A lysine stood out on one strand of the target, a PRC-barrel domain-containing protein, where it met acidic side chains from an antibody Fv. All structures and binding changes here came from computational prediction, and none was measured. Residues are numbered sequentially along each chain, not by an antibody scheme.

Target: MSDSIWGYQPTTGHTAGTDLIGYKVEATDGSIGKVDKHSDDVNSSYLVVDTGVWIFGKHVLLPAGTVKTVDQAERKIYVDLTKEQIKDSPEFDKDKHAGDAGYHEQVGSYYQSHRRV

Starting design and first baseline: VH: QVQLVQSGAEVKKPGASVKVSCKASGYTFTDHFIHWVRQAPGQGLEWMGRIHAGTEFKKYAPRLQDRVTMTRDTSTSTVYMELSSLRSEDTAVYYCARPFSSLEKKDYWGQGTTVTVSS VL: DVVMTQSPLSLPVTLGQPASISCKSSQSLVDFDGELELNWFQQRPGQSPRRLIYEGSKRDSGVPDRFSGSGSGTDFTLKISRVEAEDVGVYYCMQDFQANRTFGQGTRLEIK

Backbone model:
């Protein structure tokens, strides 16, 4: 079993190769946005989420380890985090940070400290 | 097509437990949540919780979380709802439901299971 | 918990006439894309509930167009343009904005 925040847990129902673009992302206290991009790279799996009007004009990066369920039937992804926890994460620049090892280390540490089982 | 068939009526004494089953057919069981909703006689609907049949990801209504347990068995495509420490106010019809699917845009409900709690 | 409050609780209607049911939520049900996380259910006598409306205004499959939903933020309305005998039953609003779903008390629609 992987403890990496950058990998999907085996219990999520994620299938490698599934196109997740457009899936709604659900925090424990409401929707946060929809998947704009994602990576299934080994030890670097994540979602980039377009937050719409919630954090106007901003995207957030969620490491795959924050995902609890991928629901293909409803096209939704559930994370065990609050909207406040996601809003307080290290600020993401969608043009620079998705492949940036420094940012990944920073955001990975942040979410590891908030990880729920 | 899609069908949710529930176990039969139950009569229980206060303090006992009840376990209601909901057998699903006509769709890929492990792709969906199943919700439980109950309705006391002459009363409205009360959401009890949900379980994802594939991942067992669960959420219970706060009022019930100390007494309710939801499980599933993928080999029989069946979800179970168990309510413990029964009281007379737990007398109700218990429904399982599969909420709207992005493919069908329609919900599906079991037929309901009457649970009566009386001395 | 989001509290859902319906009015009226009892609604006698003459066949062929319009009906209107109000639902109010204790907080906004608007999500990130502006959609309303508000549903309407119908329960005919002796039957399981059935969803009619999702996202405030969208009809489920097979629901007649005489049913319409509208609303904003915290105030929601279900309308039936012409009540038919088969519409007798209890109508519930329900929010799915939070994982912990909550229903309104129900509105009993009866034919006068």
């Amino acid at each position: 079993m992987s403890d990496s925040i950058w990998g999907y847990q085996p219990t999520t129902g994620h299938t490698a190769g599934t196109d997740l673009i457009g899936y709604k992302v659900e925090a424990t206290d409401g929707s946060i946005g929809k998947v704009d991009k994602h990576s299934d790279d080994v030890n670097s799996s994540y979602l980039v989420v377009d937050t719409g009007v919630w954090i106007f004009g901003k995207h957030v990066l969620l490491p795959a380890g924050t995902v609890k369920t991928v629901d293909q039937a409803e096209r939704k992804i559930y994370v065990d985090l609050t909207k406040e926890q996601i809003k307080d994460s290290p600020e993401f620049d969608k043009d620079k940070h998705a492949g940036d090892a420094g940012y990944h280390e920073q955001v990975g540490s942040y979410y590891q400290s908030h990880r729920r089982v | 097509q899609v069908q949710l068939v529930q176990s039969g009526a139950e009569v229980k004494k206060p303090g006992a437990s009840v376990k209601v089953s909901c057998k699903a057919s006509g769709y890929t069981f492990t792709d969906h949540f199943i919700h439980w909703v109950r309705q006391a006689p002459g009363q409205g609907l009360e959401w009890m919780g949900r379980i994802h049949a594939g991942t067992e990801f669960k959420k219970y209504a706060p009022r019930l979380q100390d007494r309710v347990t939801m499980t599933r068995d993928t080999s029989t495509s069946t979800v179970y709802m168990e309510l413990s420490s029964l009281r007379s106010e737990d007398t109700a019809v218990y429904y399982c439901a599969r909420p709207f699917s992005s493919l069908e845009k329609k919900d599906y409900w079991g037929q309901g299971t009457t649970v009566t709690v009386s001395s | 918990d989001v509290v859902m409050t319906q009015s009226p609780l009892s609604l006698p209607v003459t066949l062929g006439q319009p009906a209107s049911i109000s639902c109010k939520s204790s907080q906004s049900l608007v999500d990130f894309d502006g959609e309303l996380e508000l549903n309407w259910f119908q329960q005919r006598p002796g039957q399981s509930p059935r969803r009619l409306i999702y996202e405030g205004s969208k009809r489920d499959s097979g629901v007649p167009d005489r049913f319409s939903g509208s609303g904003s933020g915290t105030d929601f309305t279900l309308k039936i343009s012409r009540v038919e005998a088969e519409d007798v039953g209890v109508y519930y609003c329900m929010q799915d904005f939070q994982a912990n779903r909550t229903f309104g008390q129900g509105t009993r629609l009866e034919i006068k």

## Trial 1: VL 31 and 32

The mutations were VL aspartate 31 to tyrosine and VL phenylalanine 32 to arginine. Asp31 had formed a salt bridge with target Lys24. Phe32 had rested against target Lys24 and Ser31 through Lys34, sharing a backbone hydrogen bond with Val53.

Binding-wise, the variant was predicted to be about unchanged, and the baseline stayed. Tyr31 covered much of the same strand surface, while Arg32 paired with target Asp50. Salt bridges also appeared from VH Arg50 to target Glu26 and VL Glu35 to target Lys34. The gains may have balanced the losses.

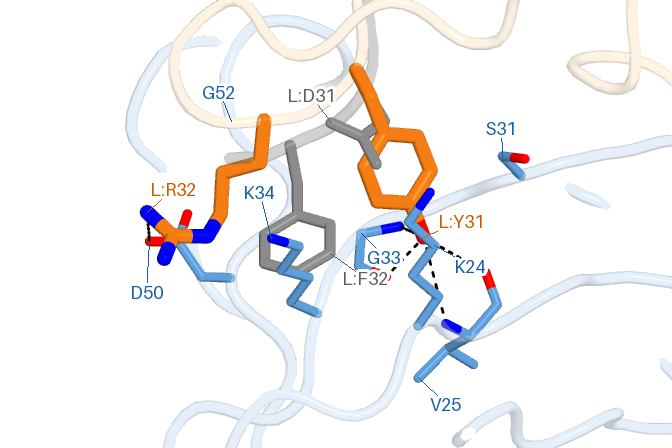
VL aspartate 31 to tyrosine and phenylalanine 32 to arginine near target Lys24, Lys34 and Asp50, with the old binder laid onto the new pose (old side chains gray, new orange, target blue). Only one of the repeated predictions is pictured each time, with dashes for its possible hydrogen bonds; some don't hold up in repeat predictions, and the text doesn't count them.

## Trial 2: VH 33

VH phenylalanine 33 to tyrosine added a hydroxyl to a ring that had leaned on target Tyr78.

Predicted affinity fell sharply, and the mutation was dropped. The variant could not be placed reliably on the target. The hydroxyl may have lacked room or a polar partner, but no contacts were available to confirm this.

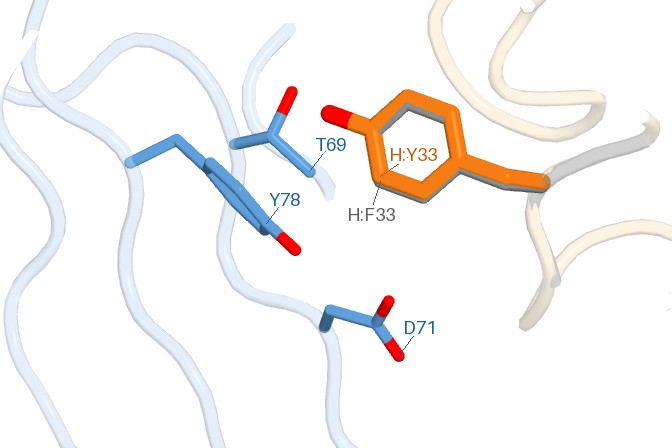
VH phenylalanine 33 to tyrosine, laid onto the earlier pose beside target Thr69, Asp71 and Tyr78.

## Trial 3: VH 31 and 100

VH aspartate 31 to serine came with VH phenylalanine 100 to tryptophan. Asp31 had grazed target Asp71 and Ala73, and Phe100 had just reached target Glu74.

According to the prediction, the variant bound much like the baseline, which was retained. The new residues made the same faint contacts, suggesting that these positions lay at the rim of the interface.

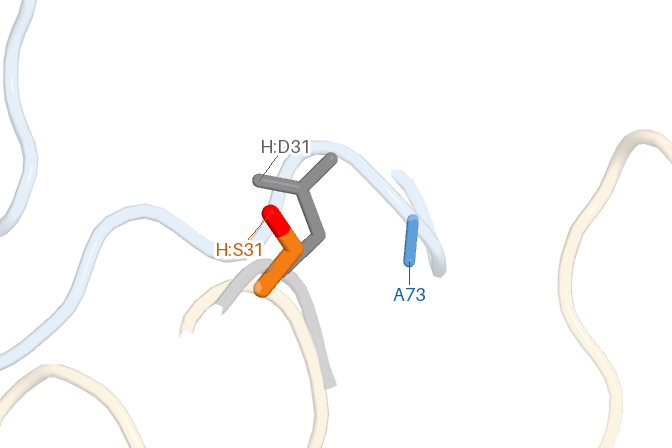
VH aspartate 31 to serine near target Ala73.

## Trial 4: VL 31 and 33

This trial changed VL aspartate 31 to glutamine and VL aspartate 33 to tryptophan. Asp31 had paired with target Lys24, which Asp33 only brushed.

My read of the prediction was a large loss in affinity, and neither mutation was kept. No dependable bound arrangement emerged. Removing negative charge beside a lysine could have hurt, as could the bulky tryptophan, but the effects were not separable.

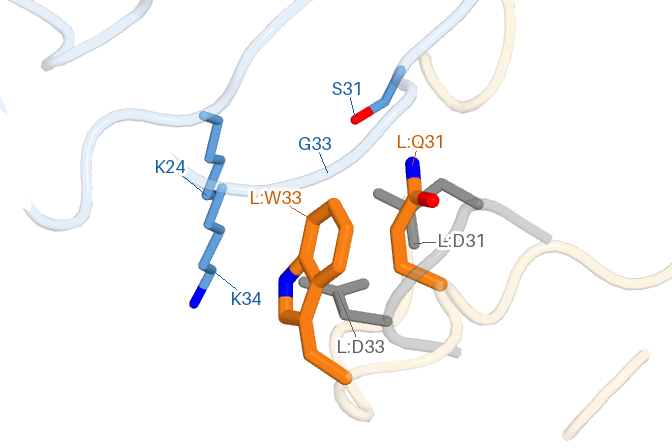
VL aspartate 31 to glutamine and aspartate 33 to tryptophan near target Lys24, Ser31 and Lys34.

## Trial 5: VH 57 and 99

Under evaluation were VH phenylalanine 57 to leucine and VH proline 99 to glycine. Phe57 had lain against target Lys68 and Tyr78, while Pro99 had skimmed target Glu74.

The result was a far looser predicted binder than the baseline and was discarded. Its position on the target was uncertain, leaving no contacts to explain the loss. Glycine may have made CDR-H3 too flexible, though leucine could also have contributed.

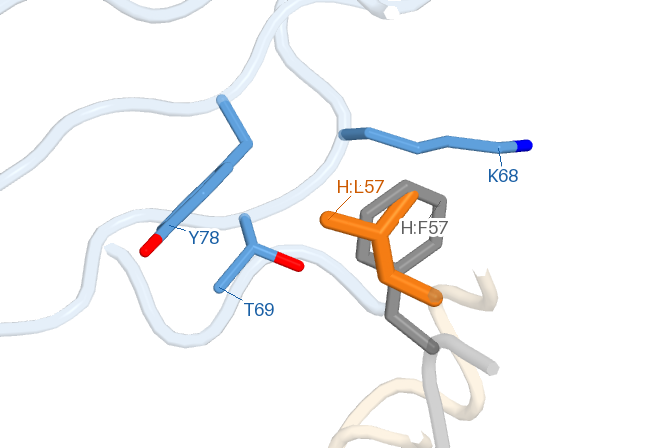
VH phenylalanine 57 to leucine near target Lys68, Thr69 and Tyr78.

## Trial 6: VH 57

VH phenylalanine 57 to aspartate replaced the ring beside target Lys68 and Tyr78 with a short acid.

Modelled binding improved, and this variant became the baseline. Asp57 formed a salt bridge with target Lys68 and a hydrogen bond with Thr69. A carboxylate apparently suited this charged, polar patch well enough to outweigh the lost contact with Tyr78.

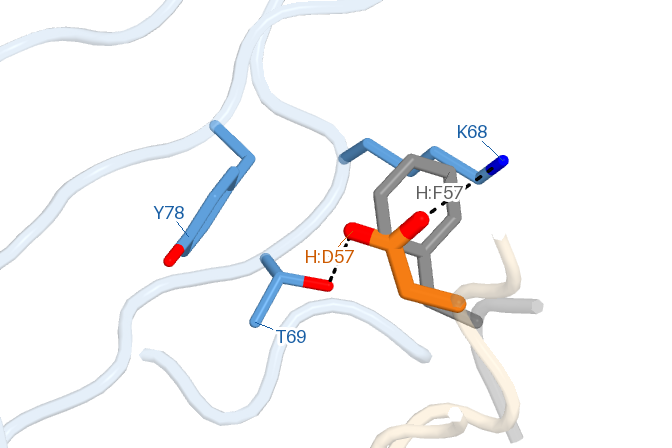
VH phenylalanine 57 to aspartate near target Lys68, Thr69 and Tyr78.

## Trial 7: VH 104 and VL 98

The mutations were VH glutamate 104 to aspartate and VL glutamine 98 to aspartate. Neither original residue had touched the target consistently.

Computed affinity rose, and both mutations entered the baseline. VH Asp104 still made no lasting contact, and VL Asp98 only grazed target Asp29. The contacts did not explain the gain.

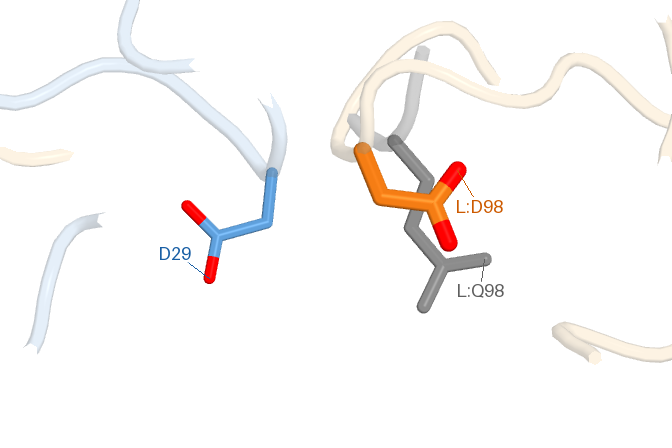
VL glutamine 98 to aspartate near target Asp29.

## Trial 8: VH 99

VH proline 99 to asparagine altered a residue that by then sat against target Glu74.

The prediction had this variant binding worse than the baseline, so proline stayed. Asn99 hydrogen-bonded to Glu74, but VH His32 lost contact with target Ala73, and VH Phe33 with target Asp71. Proline's rigid ring probably helped position the neighbouring loops, a role the new bond could not replace.

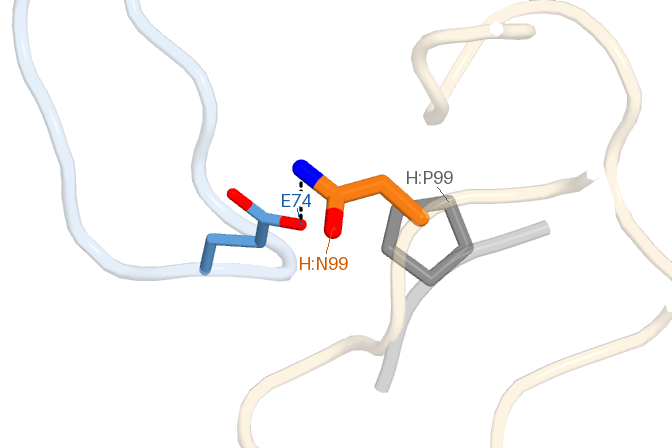
VH proline 99 to asparagine beside target Glu74.

## Trial 9: VH 32 and 100

VH histidine 32 to tyrosine was combined with VH phenylalanine 100 to threonine. His32 had rested on target Ala73, and Phe100 had lightly touched target Glu74.

I read the prediction as a gain in affinity, and both mutations were carried forward. Tyr32 and Thr100 kept those same contacts. Elsewhere, VH Lys59 gained a hydrogen bond to the backbone of target Thr28, and VL Arg101 no longer sat close to the similarly charged target Lys76. The benefit may have been indirect, and neither mutation could be credited alone.

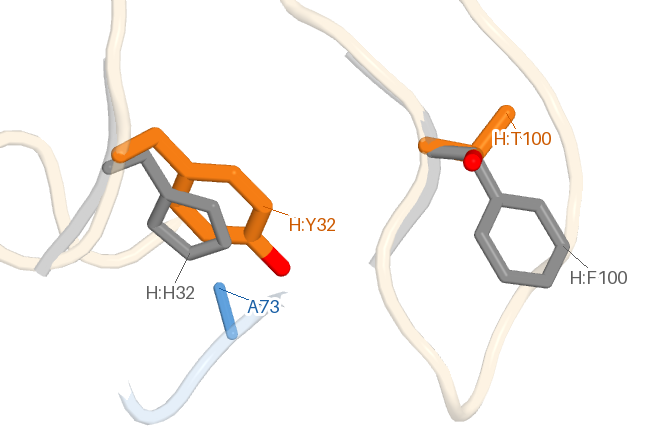
VH histidine 32 to tyrosine and phenylalanine 100 to threonine near target Ala73.

## Trial 10: VH 52 and VL 98

This trial changed VH histidine 52 to glutamine and VL aspartate 98 to arginine. His52 had pressed against target Thr69, while Asp98 had skirted target Thr28 through Gly30.

The resulting binder was predicted to be much looser than the baseline and was set aside. Gln52 scarcely reached Thr69, and Arg98 only brushed Asp29. VH Thr55 also lost its packing against target Thr69, as did VL Ala99 against target Asp29. A poorer fit at either patch could have caused the drop.

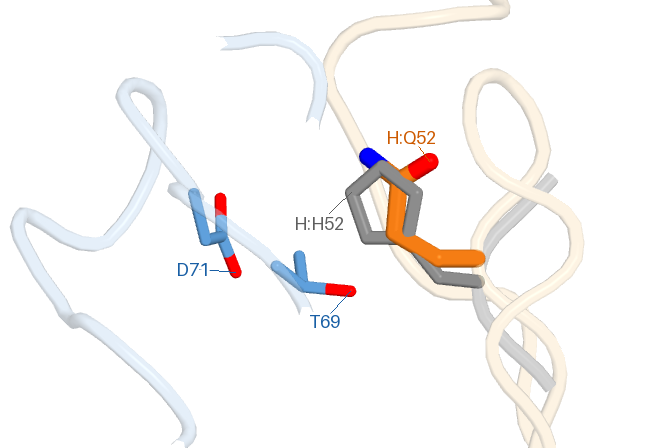
VH histidine 52 to glutamine near target Thr69 and Asp71.

## Trial 11: VH 101

VH serine 101 to isoleucine enlarged a residue that had nestled against target Ala73.

Binding-wise, the modelled variant was impaired, and serine remained. Ile101 and VH Ser102 made backbone hydrogen bonds to target Glu74, but the backbone pairing of Ser102 with Ala73 disappeared. VH Phe33 and Pro99 lost packing too. The branched side chain probably pushed CDR-H3 out of its earlier alignment.

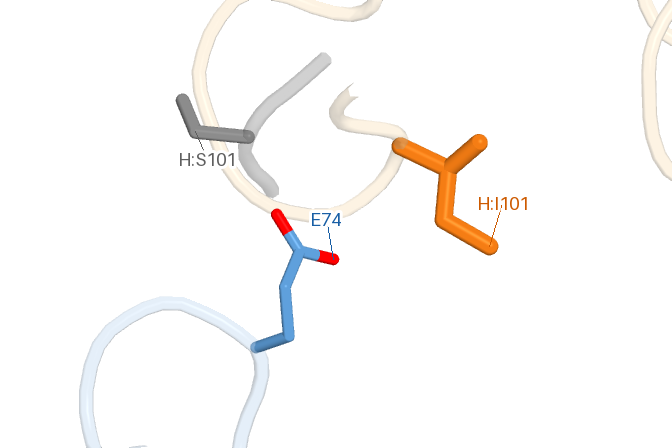
VH serine 101 to isoleucine beside target Glu74, with the old binder laid onto the new pose.

## Trial 12: VL 37

The mutation was VL glutamate 37 to tyrosine. Glu37 had formed a salt bridge with target Lys24.

Expected affinity was greatly reduced, and the baseline stood. Tyr37 hydrogen-bonded to Lys24, while VL Phe32 lost its backbone bond to target Val53. A neutral hydroxyl seemed a poor substitute for the charge, and the ring may also have displaced CDR-L1.

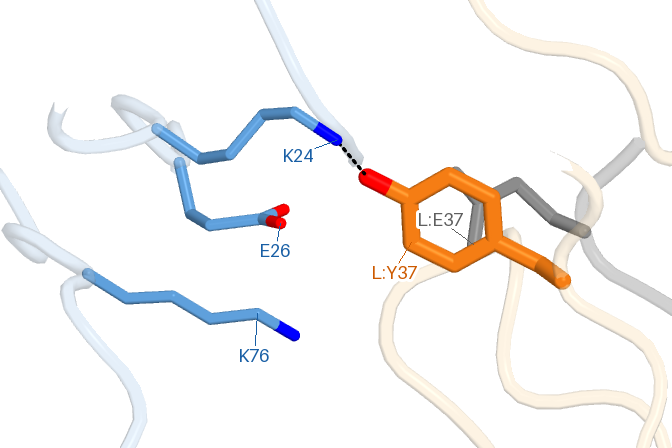
VL glutamate 37 to tyrosine near target Lys24, Glu26 and Lys76.

## Trial 13: VH 32 and VL 32

VH tyrosine 32 to isoleucine came with VL phenylalanine 32 to asparagine. The tyrosine had contacted target Ala73. The phenylalanine had covered target Lys24, Ser31 through Lys34, and Thr51.

According to the prediction, the variant bound far worse than the baseline, and it was dropped. VH Ile32 touched target Ala73 and Glu74. VL Asn32 kept the backbone bond to target Val53, bonded to the Ser31 backbone and contacted Ile32 and Trp54, but covered less of the strands. VH Lys59 lost its bond to target Thr28. Reduced coverage was a plausible cause, although neither mutation was tested alone.

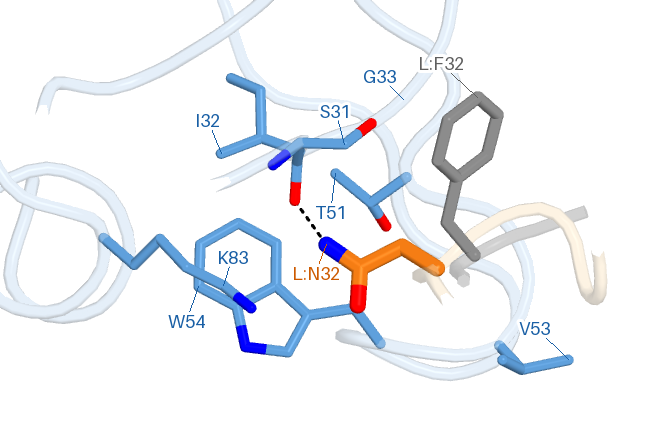
VL phenylalanine 32 to asparagine near target Ser31, Ile32, Val53 and Trp54.

## Trial 14: VL 99

VL alanine 99 to serine added a hydroxyl to a residue lying against target Asp29.

My read was probably no real difference in predicted affinity, so alanine stayed. Ser99 kept that contact and hydrogen-bonded to the backbone of target Gly30. The bond may only have repaid the cost of stripping water from the hydroxyl.

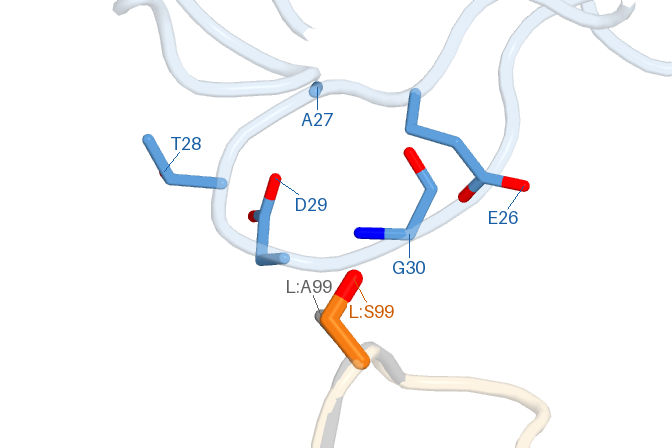
VL alanine 99 to serine beside target Glu26 through Gly30.

## Trial 15: VH 55 and VL 97

The mutations evaluated were VH threonine 55 to valine and VL phenylalanine 97 to arginine. Thr55 had sat among target Thr11, Thr12 and Thr69, hydrogen-bonding to the last. Phe97 had grazed target Asp29 through Ser31.

This gave a much looser computed binder, and the baseline was kept. Val55 preserved the packing without the hydrogen bond. Arg97 lay near target Lys83, and VL Arg101 again approached target Lys76. Contacts with target Thr28 and Asp29 were also lost. The missing hydroxyl, repulsion between positive charges, or both could have been responsible.

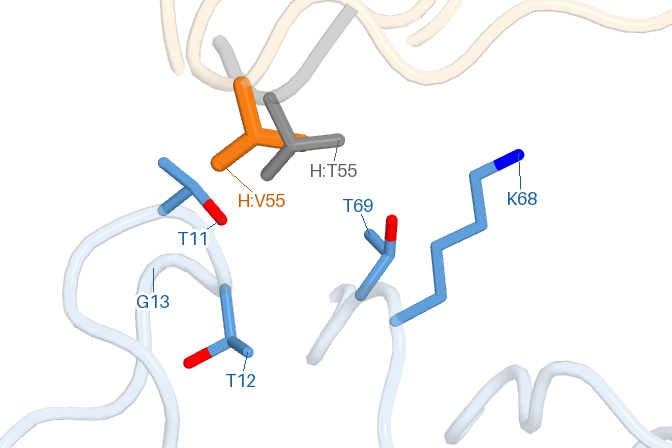
VH threonine 55 to valine near target Thr11, Thr12 and Thr69.

## The final design

The best design was the baseline set in trial 9, predicted to bind far better than the start. It carried VH Tyr32, Asp57, Thr100 and Asp104, together with VL Asp98.

Final sequence: VH: QVQLVQSGAEVKKPGASVKVSCKASGYTFTDYFIHWVRQAPGQGLEWMGRIHAGTEDKKYAPRLQDRVTMTRDTSTSTVYMELSSLRSEDTAVYYCARPTSSLDKKDYWGQGTTVTVSS VL: DVVMTQSPLSLPVTLGQPASISCKSSQSLVDFDGELELNWFQQRPGQSPRRLIYEGSKRDSGVPDRFSGSGSGTDFTLKISRVEAEDVGVYYCMQDFDANRTFGQGTRLEIK

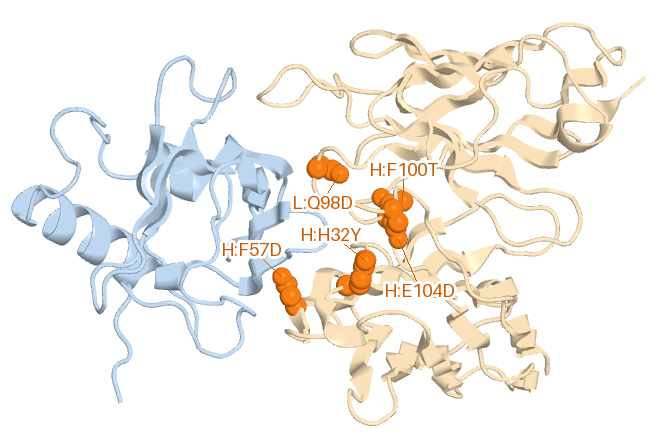
The final complex, with the target pale blue, the binder pale orange and side chains that differ from the start as orange spheres.

## What the target wanted

The predictions favored acids facing the target's lysines: VL Asp31 and Glu37 at Lys24, VL Asp33 at Lys34, and VH Asp57 at Lys68. Single mutations supported this at VL 37 and VH 57. They also favored an aromatic ring over target Ser31 through Lys34, supplied by VL Phe32, although a tyrosine at VL 31 appeared able to stand in.

On VH, the preferred arrangement had Phe33 against target Tyr78, with His52 and the Thr55 hydroxyl at target Thr69. Rigid Pro99 and small Ser101 accompanied the backbone pairing of Ser102 with target Ala73, where Tyr32 also rested. VH 31, VH 100 and VL 99 tolerated the changes tried.

The predictions argued against a hydroxyl on the VH 33 ring, bulk at VH 101 and tyrosine in place of the VL 37 acid. Less certainly, since they came in paired mutations, arginines in CDR-L3 were also disfavored. An extra hydrogen bond offered no predicted gain when it cost a salt bridge or disturbed a loop's fit.